# Fitting a helical minibinder to a YkoF domain protein

A methionine projects from a loop of the target, and two helices of the starting binder gather around its flexible, nonpolar side chain. The target is a bacterial thiamin/hydroxymethyl pyrimidine-binding YkoF putative domain-containing protein, and the sequence shown may be one domain of it. Its partner is a minibinder of 92 residues.

Target sequence: MISCQVALYPLATKEFDQVIVEALDAVKPLKEEGLTIEVGSMSTIFKGPDDLVWKAVRLLFDTAKQNGQQIVLNTQISNECGCDL

Starting binder: HRFSVEAVLRAMAEERKAIQRQAADAGPGERRQKLLQLIASQQLATELRRFSRRSSTVSAADLLGLVDRLPEADRPFLREFVRGALARVRAQ

A model of the two together, with the target as the first chain:
Amino acid sequence: MISCQVALYPLATKEFDQVIVEALDAVKPLKEEGLTIEVGSMSTIFKGPDDLVWKAVRLLFDTAKQNGQQIVLNTQISNECGCDL
Amino acid sequence: HRFSVEAVLRAMAEERKAIQRQAADAGPGERRQKLLQLIASQQLATELRRFSRRSSTVSAADLLGLVDRLPEADRPFLREFVRGALARVRAQ
């Protein structure tokens, strides 16, 4: 079980909200596989089995890259049991 | 004077959107500066979320104390970012 805080920055478009929404929508089906998604005002947190979290991060980035022009993904990853400190 | 942590986080998210809009209009060098600002603001939000485990409210002094835990190079920007977020909360 790992946790991953993600922040997605589409830098070259005024439609950055749309890019982010579509990327998160692409990840949402992984909730049926055991992914927890916590959406906050400043960030989103993925929690779950290691391989599932990595799959979510990759899918998030790939979807955003396809829909956006210049994408930066900022992450913090921890093997703490989702207690976050 | 204390503010709801969740209200401050929402105000910070709005300040971040302004930075992202500026990045969309910027040339490559300016866009990199805006990226660094977005990363710094995210680090501050992480510190505030950790702080919220002890208290659901935060003062301006508390927020500036969190800025002082972050890299010195980011502090001038982060102080202005905090001021903008609090002004937004106060306007509500």

All structures and outcomes described here are predicted by computer, and none has been measured in an experiment.

The binder's first helix runs from the target's Ser41 and Met42, past its Phe16, to its loop spanning Leu11 to Lys14. The second helix crosses the target strands that carry Tyr9 and Gln5, then reaches target Asp84 and Leu85. Each step makes one mutation in the best design so far and is judged against that design.

## The target's Ser41 loop and Tyr9 strand

Binder Ala13, in the first helix, rests against target Ser41. What happens when the mutation Ala13 to Gly removes its methyl group?

The modelled interface improves greatly, and Gly13 is carried forward. Glycine only grazes target Ser41 and Met42, but the backbone of binder Leu9 gains a hydrogen bond to Ser41, and binder Gln42 now meets Met42. Binder Arg16 loses its bond to the Met42 backbone. Glycine usually costs a helix some stability, yet here it probably lets the target loop settle closer.

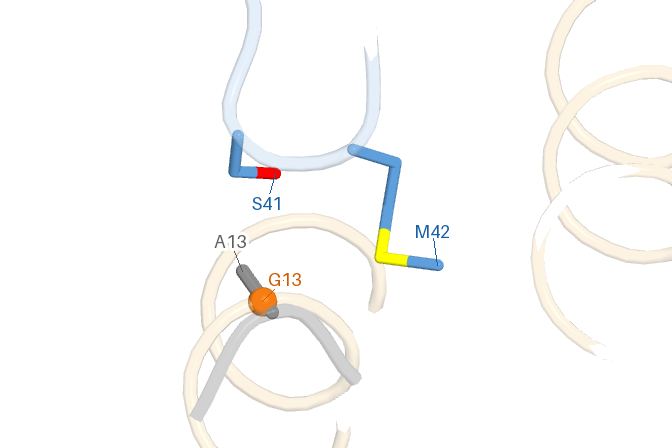
Binder Ala13 to Gly, with the old side chain in gray, the new residue in orange, and target Ser41 and Met42 in blue. In every panel, a dashed line is a polar contact in that particular model; the text follows the consensus of the predictions, so the two can differ.

In the second helix, binder Leu38 lies against target Tyr9 and hydrogen bonds to it through its own backbone. How does Leu38 to Phe fare?

The modelled interface deteriorates sharply, so leucine stays. The binder can no longer be placed reliably, which leaves no contacts to inspect. One possibility is that the rigid ring is too bulky for the space beside the tyrosine.

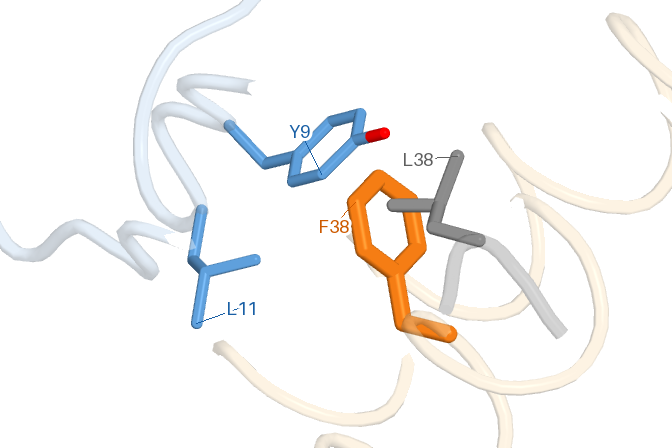
Binder Leu38 to Phe, with target Tyr9 and Leu11.

What about Leu38 to Gln, which offers a polar amide in place of the binder's hydrocarbon contact with target Tyr9?

This leaves the modelled interface about level, and the mutation is not kept. Glutamine still leans on Tyr9, without the backbone hydrogen bond. Binder Ile39 now meets Tyr9 and binder Gln20 bonds to the backbone of target Pro10, while binder Arg16 and Arg31 lose hydrogen bonds. Together, the two substitutions suggest that size and flexibility matter more here than polarity.

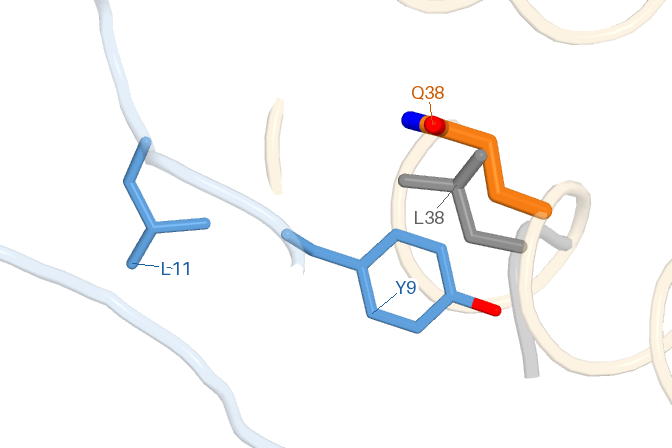
Binder Leu38 to Gln beside target Tyr9 and Leu11.

Binder Arg31, early in the second helix, touches target Leu11 and Ala12 and hydrogen bonds to target Gln70. What follows from Arg31 to Pro?

The modelled interface deteriorates, and arginine is retained. Proline makes no lasting contact with the target. Its compact ring has neither the reach nor the hydrogen bond donors of arginine, which likely accounts for the loss.

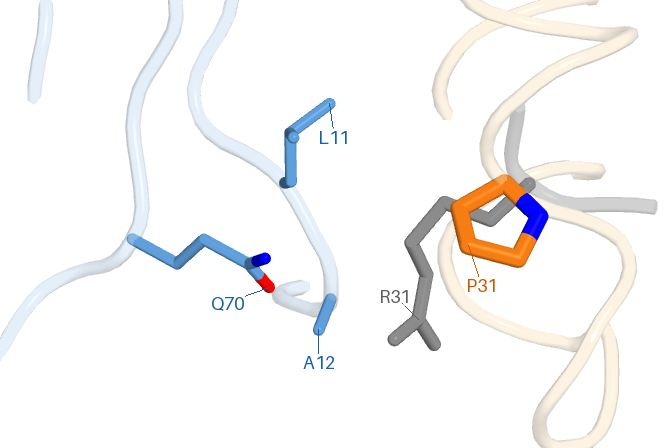
Binder Arg31 to Pro, with target Leu11, Ala12 and Gln70.

## Around the target's Phe16 and Met42

Back in the first helix, binder Gln20 lies against the ring of target Phe16. How does the small, nonpolar side chain of Gln20 to Val suit this spot?

There is a large deterioration in the modelled interface, and valine is rejected. No dependable arrangement of the complex emerges, so the cause is uncertain. Valine branches right beside the backbone, which helices tend to disfavor, and it may be too short to reach the ring.

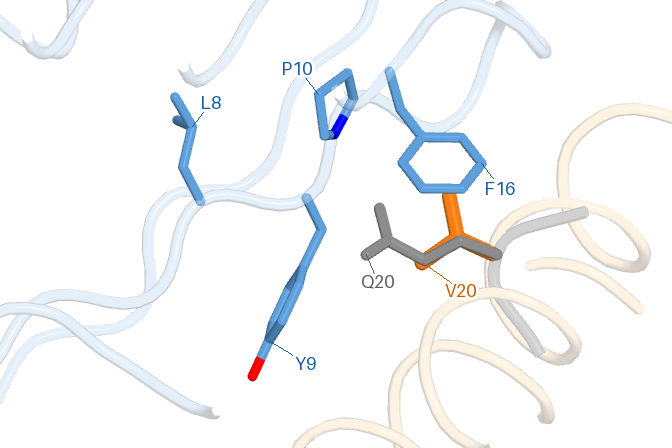
Binder Gln20 to Val near target Tyr9, Pro10 and Phe16.

Binder Arg16, a helical turn away, hydrogen bonds to the backbone of target Ser41 and lies along target Met42. Does Arg16 to Lys, which preserves the charge, make a difference?

It does: the modelled interface improves, and Lys16 joins Gly13 in the best design so far. Lysine makes the same contacts as arginine, so these do not explain the gain. Its smaller tip may simply fit more easily against the loop.

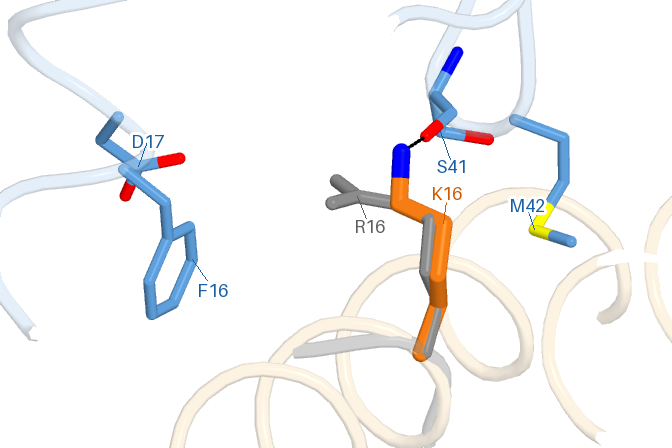
Binder Arg16 to Lys, with target Phe16, Asp17, Ser41 and Met42.

Binder Arg49, in the second helix, only brushes target Ile45. What does an aromatic ring do there, in Arg49 to Tyr?

With tyrosine the modelled interface deteriorates, and the mutation is dropped. The ring finds no stable partner, although binder Arg31 gains a hydrogen bond to the backbone of target Leu11. The contacts offer no clear cause, but a stiff, bulky group may be awkward at this edge.

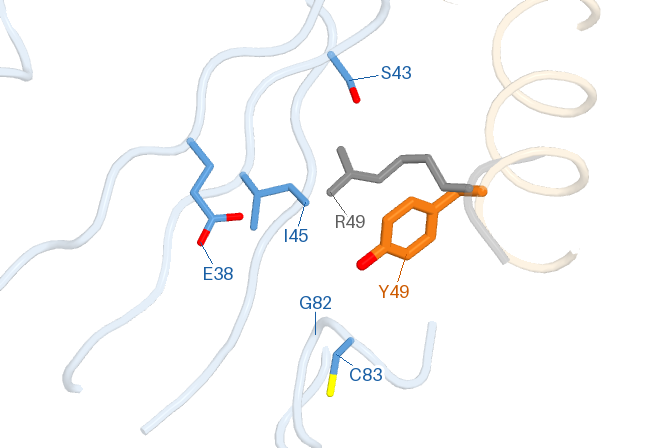
Binder Arg49 to Tyr near target Glu38, Ser43 and Ile45.

Binder Ala23, in the first helix, is just within reach of target Leu11. What comes of lengthening it with Ala23 to Leu?

The modelled interface hardly changes, so alanine remains. Leucine does settle against Leu11, but binder Arg31 loses its contact with target Ala12 and its hydrogen bond to target Gln70. The gain and the losses appear to cancel.

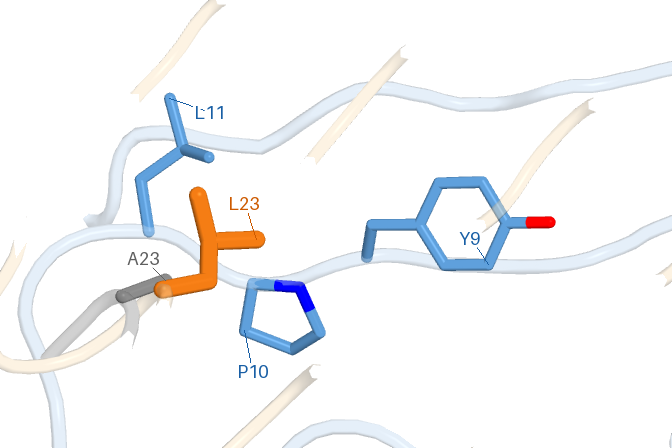
Binder Ala23 to Leu, with target Tyr9, Pro10 and Leu11.

Binder Gly13 skims target Ser41 and Met42. How does that loop respond to Gly13 to Thr, which brings a hydroxyl and a methyl group?

The modelled interface deteriorates severely, and glycine keeps its place. Threonine touches Ser41 and hydrogen bonds to its backbone, but binder Leu9 and Lys16 both lose their bonds to that serine. Since glycine outperforms both alanine and threonine, a side chain here probably keeps the loop from its preferred position.

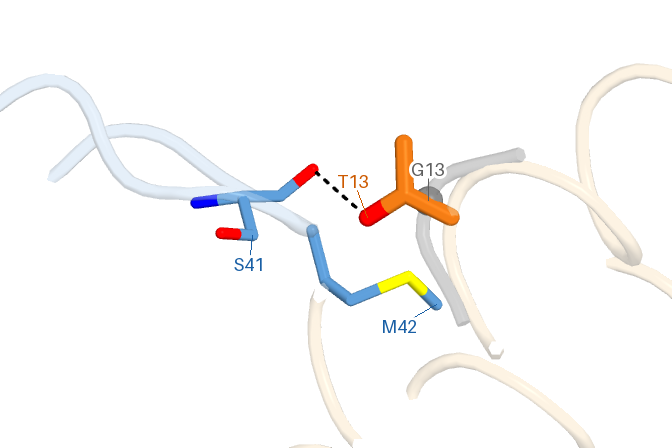
Binder Gly13 to Thr beside target Ser41 and Met42.

Binder Gln20 has target Phe16 as its partner. What happens when Gln20 to Phe sets one ring beside another?

The modelled interface holds roughly steady, and the mutation is not adopted. The new ring contacts target Tyr9, Pro10, Phe16 and Ile20, and binder Lys16 gains a hydrogen bond to the backbone of target Met42. Why the wider contact brings no benefit is unclear, though fitting such a large ring may carry a cost.

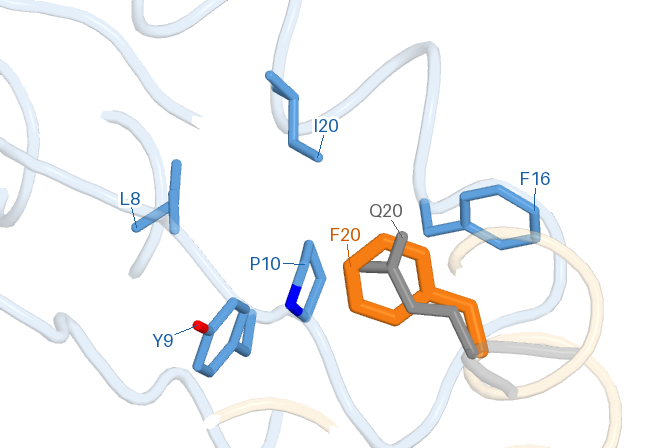
Binder Gln20 to Phe among target Tyr9, Pro10, Phe16 and Ile20.

## The polar borders of the interface

Binder Thr46, in the second helix, hydrogen bonds to Gln5 on a target strand. What is the effect of Thr46 to Gly?

This step makes the modelled interface deteriorate, so threonine stays. Glycine has no persistent contact with the target. The missing hydrogen bond is the likely reason, perhaps together with a floppier helix.

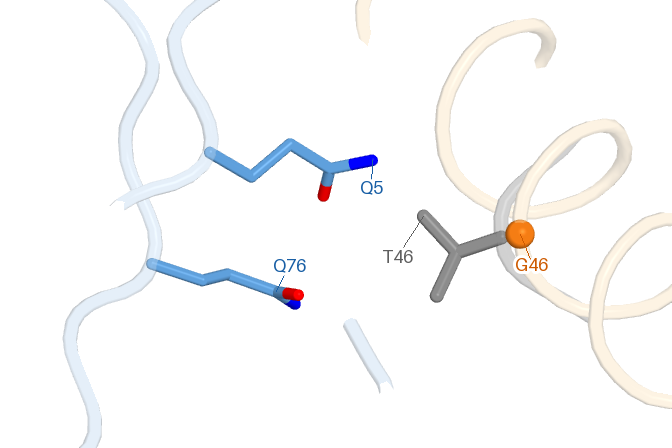
Binder Thr46 to Gly, with target Gln5 and Gln76.

Binder Arg21, in the first helix, flanks target Phe16. How does Arg21 to Tyr compare?

The modelled interface is much the same, and arginine is kept. Tyrosine touches target Lys14 as well as Phe16, and far away binder Arg53 gains a hydrogen bond to the backbone of target Leu85. A ring and the long stem of arginine seem to cover this surface about equally well.

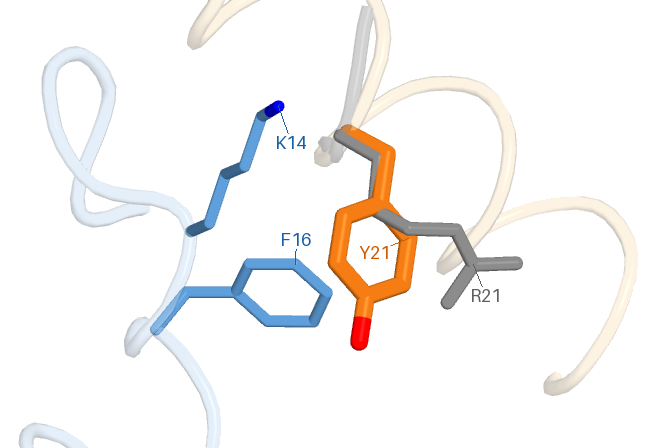
Binder Arg21 to Tyr beside target Lys14 and Phe16.

Near the end of the first helix, binder Ala24 nestles against target Thr13 and Lys14. What happens when Ala24 to Asp puts a negative charge near that lysine?

The modelled interface deteriorates drastically, and alanine remains. The prediction yields no trustworthy placement of the binder. Plausibly, the space is too tight for a carboxylate, which would have to shed water to fit against the loop. An opposite charge nearby does not guarantee a salt bridge.

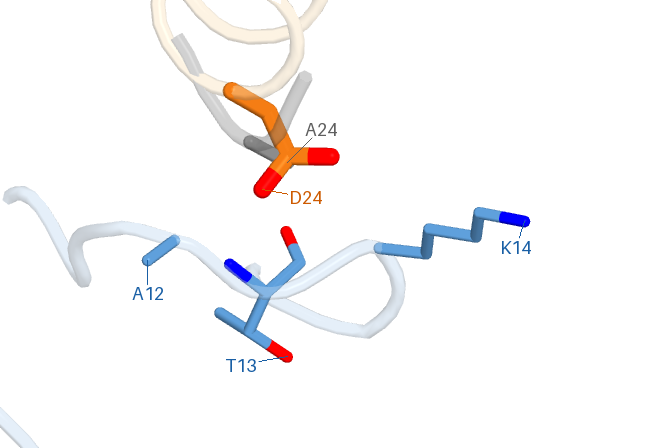
Binder Ala24 to Asp, with target Ala12, Thr13 and Lys14.

Earlier in that helix, binder Leu9 hydrogen bonds to target Ser41 through its backbone. What does the same charge do here, in Leu9 to Asp?

Little shifts in the overall quality of the modelled interface, so leucine stays. Aspartate makes only glancing contact with target Ser41 and Met42, the backbone bond is gone, and binder Arg49 comes near the similarly charged target Lys47. Neither the leucine nor its bond seems essential.

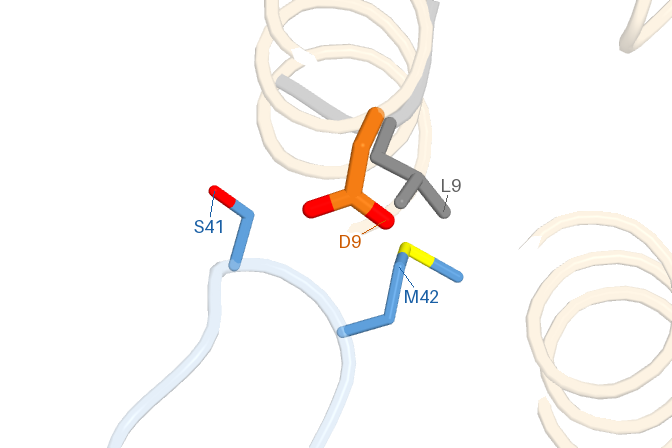
Binder Leu9 to Asp near target Ser41 and Met42.

Binder Arg49 still makes its faint contact with target Ile45. What if Arg49 to Gly removes the side chain altogether?

The modelled interface is essentially unchanged, and the mutation is not carried forward. Glycine keeps no regular contact with the target. Arginine apparently contributes little in this design, so the earlier result with tyrosine probably reflects the added ring more than the lost charge.

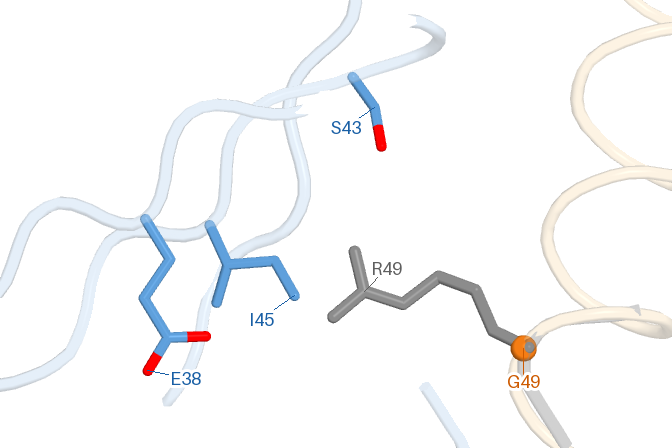
Binder Arg49 to Gly, with target Glu38, Ser43 and Ile45.

Its neighbor, binder Arg50, lightly touches target Leu85. How does Arg50 to Ile fare beside that nonpolar residue?

Here the modelled interface deteriorates, and arginine is retained. Isoleucine does not hold on to the target. So faint an original contact explains little, but arginine may offer a longer-range attraction to target Asp84, and it generally suits a helix better.

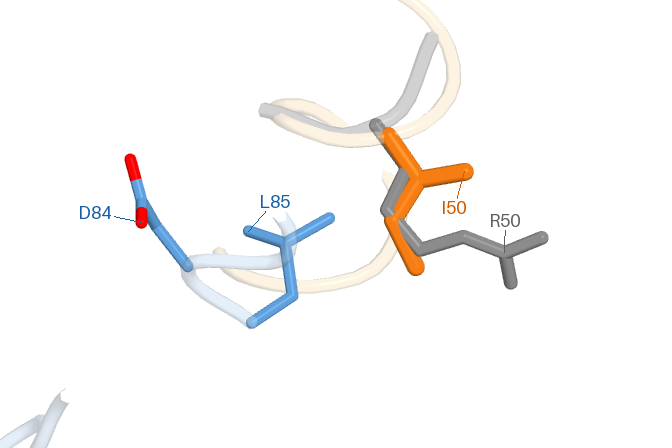
Binder Arg50 to Ile near target Asp84 and Leu85.

## The surface around the target's Tyr9

Binder Gln20 continues to rest on target Phe16. What does Gln20 to Leu, a nonpolar side chain of similar size, bring?

The modelled interface improves, and Leu20 enters the best design so far. Leucine fits against target Tyr9, Pro10 and Phe16. Binder Ala23 now meets target Leu11, and binder Ala24 and Arg31 hydrogen bond to the Leu11 backbone, although binder Lys17 loses its salt bridge with target Asp17. Leucine likely suits this hydrophobic patch because it favors a helix, reaches farther than valine and needs less room than phenylalanine.

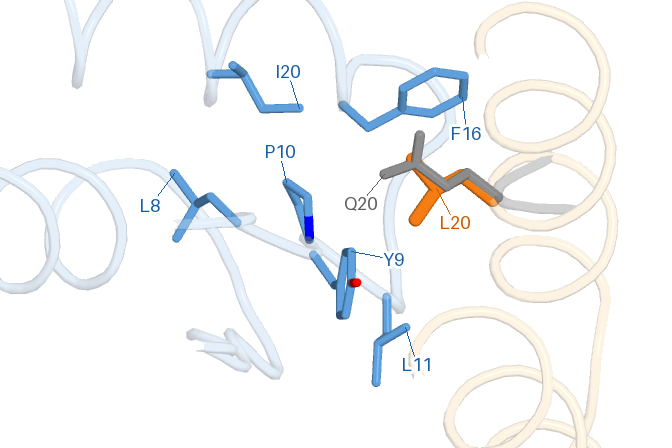
Binder Gln20 to Leu among target Tyr9, Pro10, Leu11 and Phe16.

Binder Ile39, in the second helix, sits at the fringe of target Tyr9 and Asn74. What results from the polar ring of Ile39 to His?

The modelled interface deteriorates, so isoleucine stays. Histidine hydrogen bonds to Asn74, and the salt bridge between binder Lys17 and target Asp17 returns, so the contacts alone do not account for the result. Partly burying a polar ring may cost more than its bond repays.

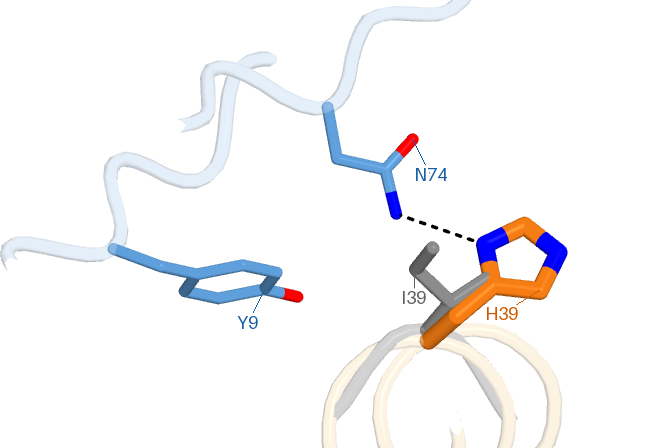
Binder Ile39 to His, with target Tyr9 and Asn74.

## The interface as a whole

The best design of the series combines Ala13 to Gly, Arg16 to Lys and Gln20 to Leu. Its modelled interface is greatly improved over the start and is predicted with confidence.

Final binder: HRFSVEAVLRAMGEEKKAILRQAADAGPGERRQKLLQLIASQQLATELRRFSRRSSTVSAADLLGLVDRLPEADRPFLREFVRGALARVRAQ

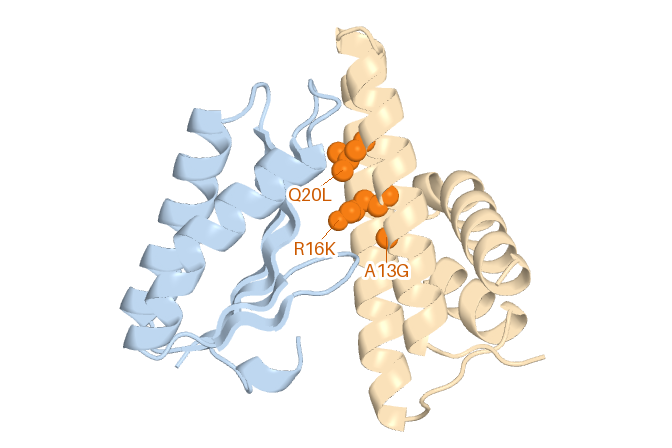
The final complex, with the target in pale blue, the binder in pale orange, and the side chains that differ from the start as orange spheres.

What, then, does this target want? At its Ser41 and Met42 loop, the predictions favor room to approach: glycine at binder position 13 and lysine at 16, bonding to the loop's backbone. Binder Met12, Gln42 and Ala45 surround the methionine, though no step tests them.

Over target Tyr9, Pro10 and Phe16, the predictions favor a medium-sized nonpolar side chain, leucine, at binder position 20. Binder position 38 accepts leucine or glutamine, position 21 accepts arginine or tyrosine, and position 24 does far better with a small alanine than with aspartate. Along the binder's second helix, the models favor keeping Arg31 for target Ala12 and Gln70, Thr46 for target Gln5, and also Ile39 and Arg50. Untested salt bridges flank the site, from binder Asp25 to target Lys14 and from binder Arg53 to target Asp84.

The predictions weigh most heavily against threonine at binder position 13, valine at 20, aspartate at 24 and phenylalanine at 38. They also disfavor proline at 31, histidine at 39, glycine at 46, tyrosine at 49 and isoleucine at 50. Overall, they appear to reward side chains that fit the available space, and an added contact alone is no promise of stronger predicted binding.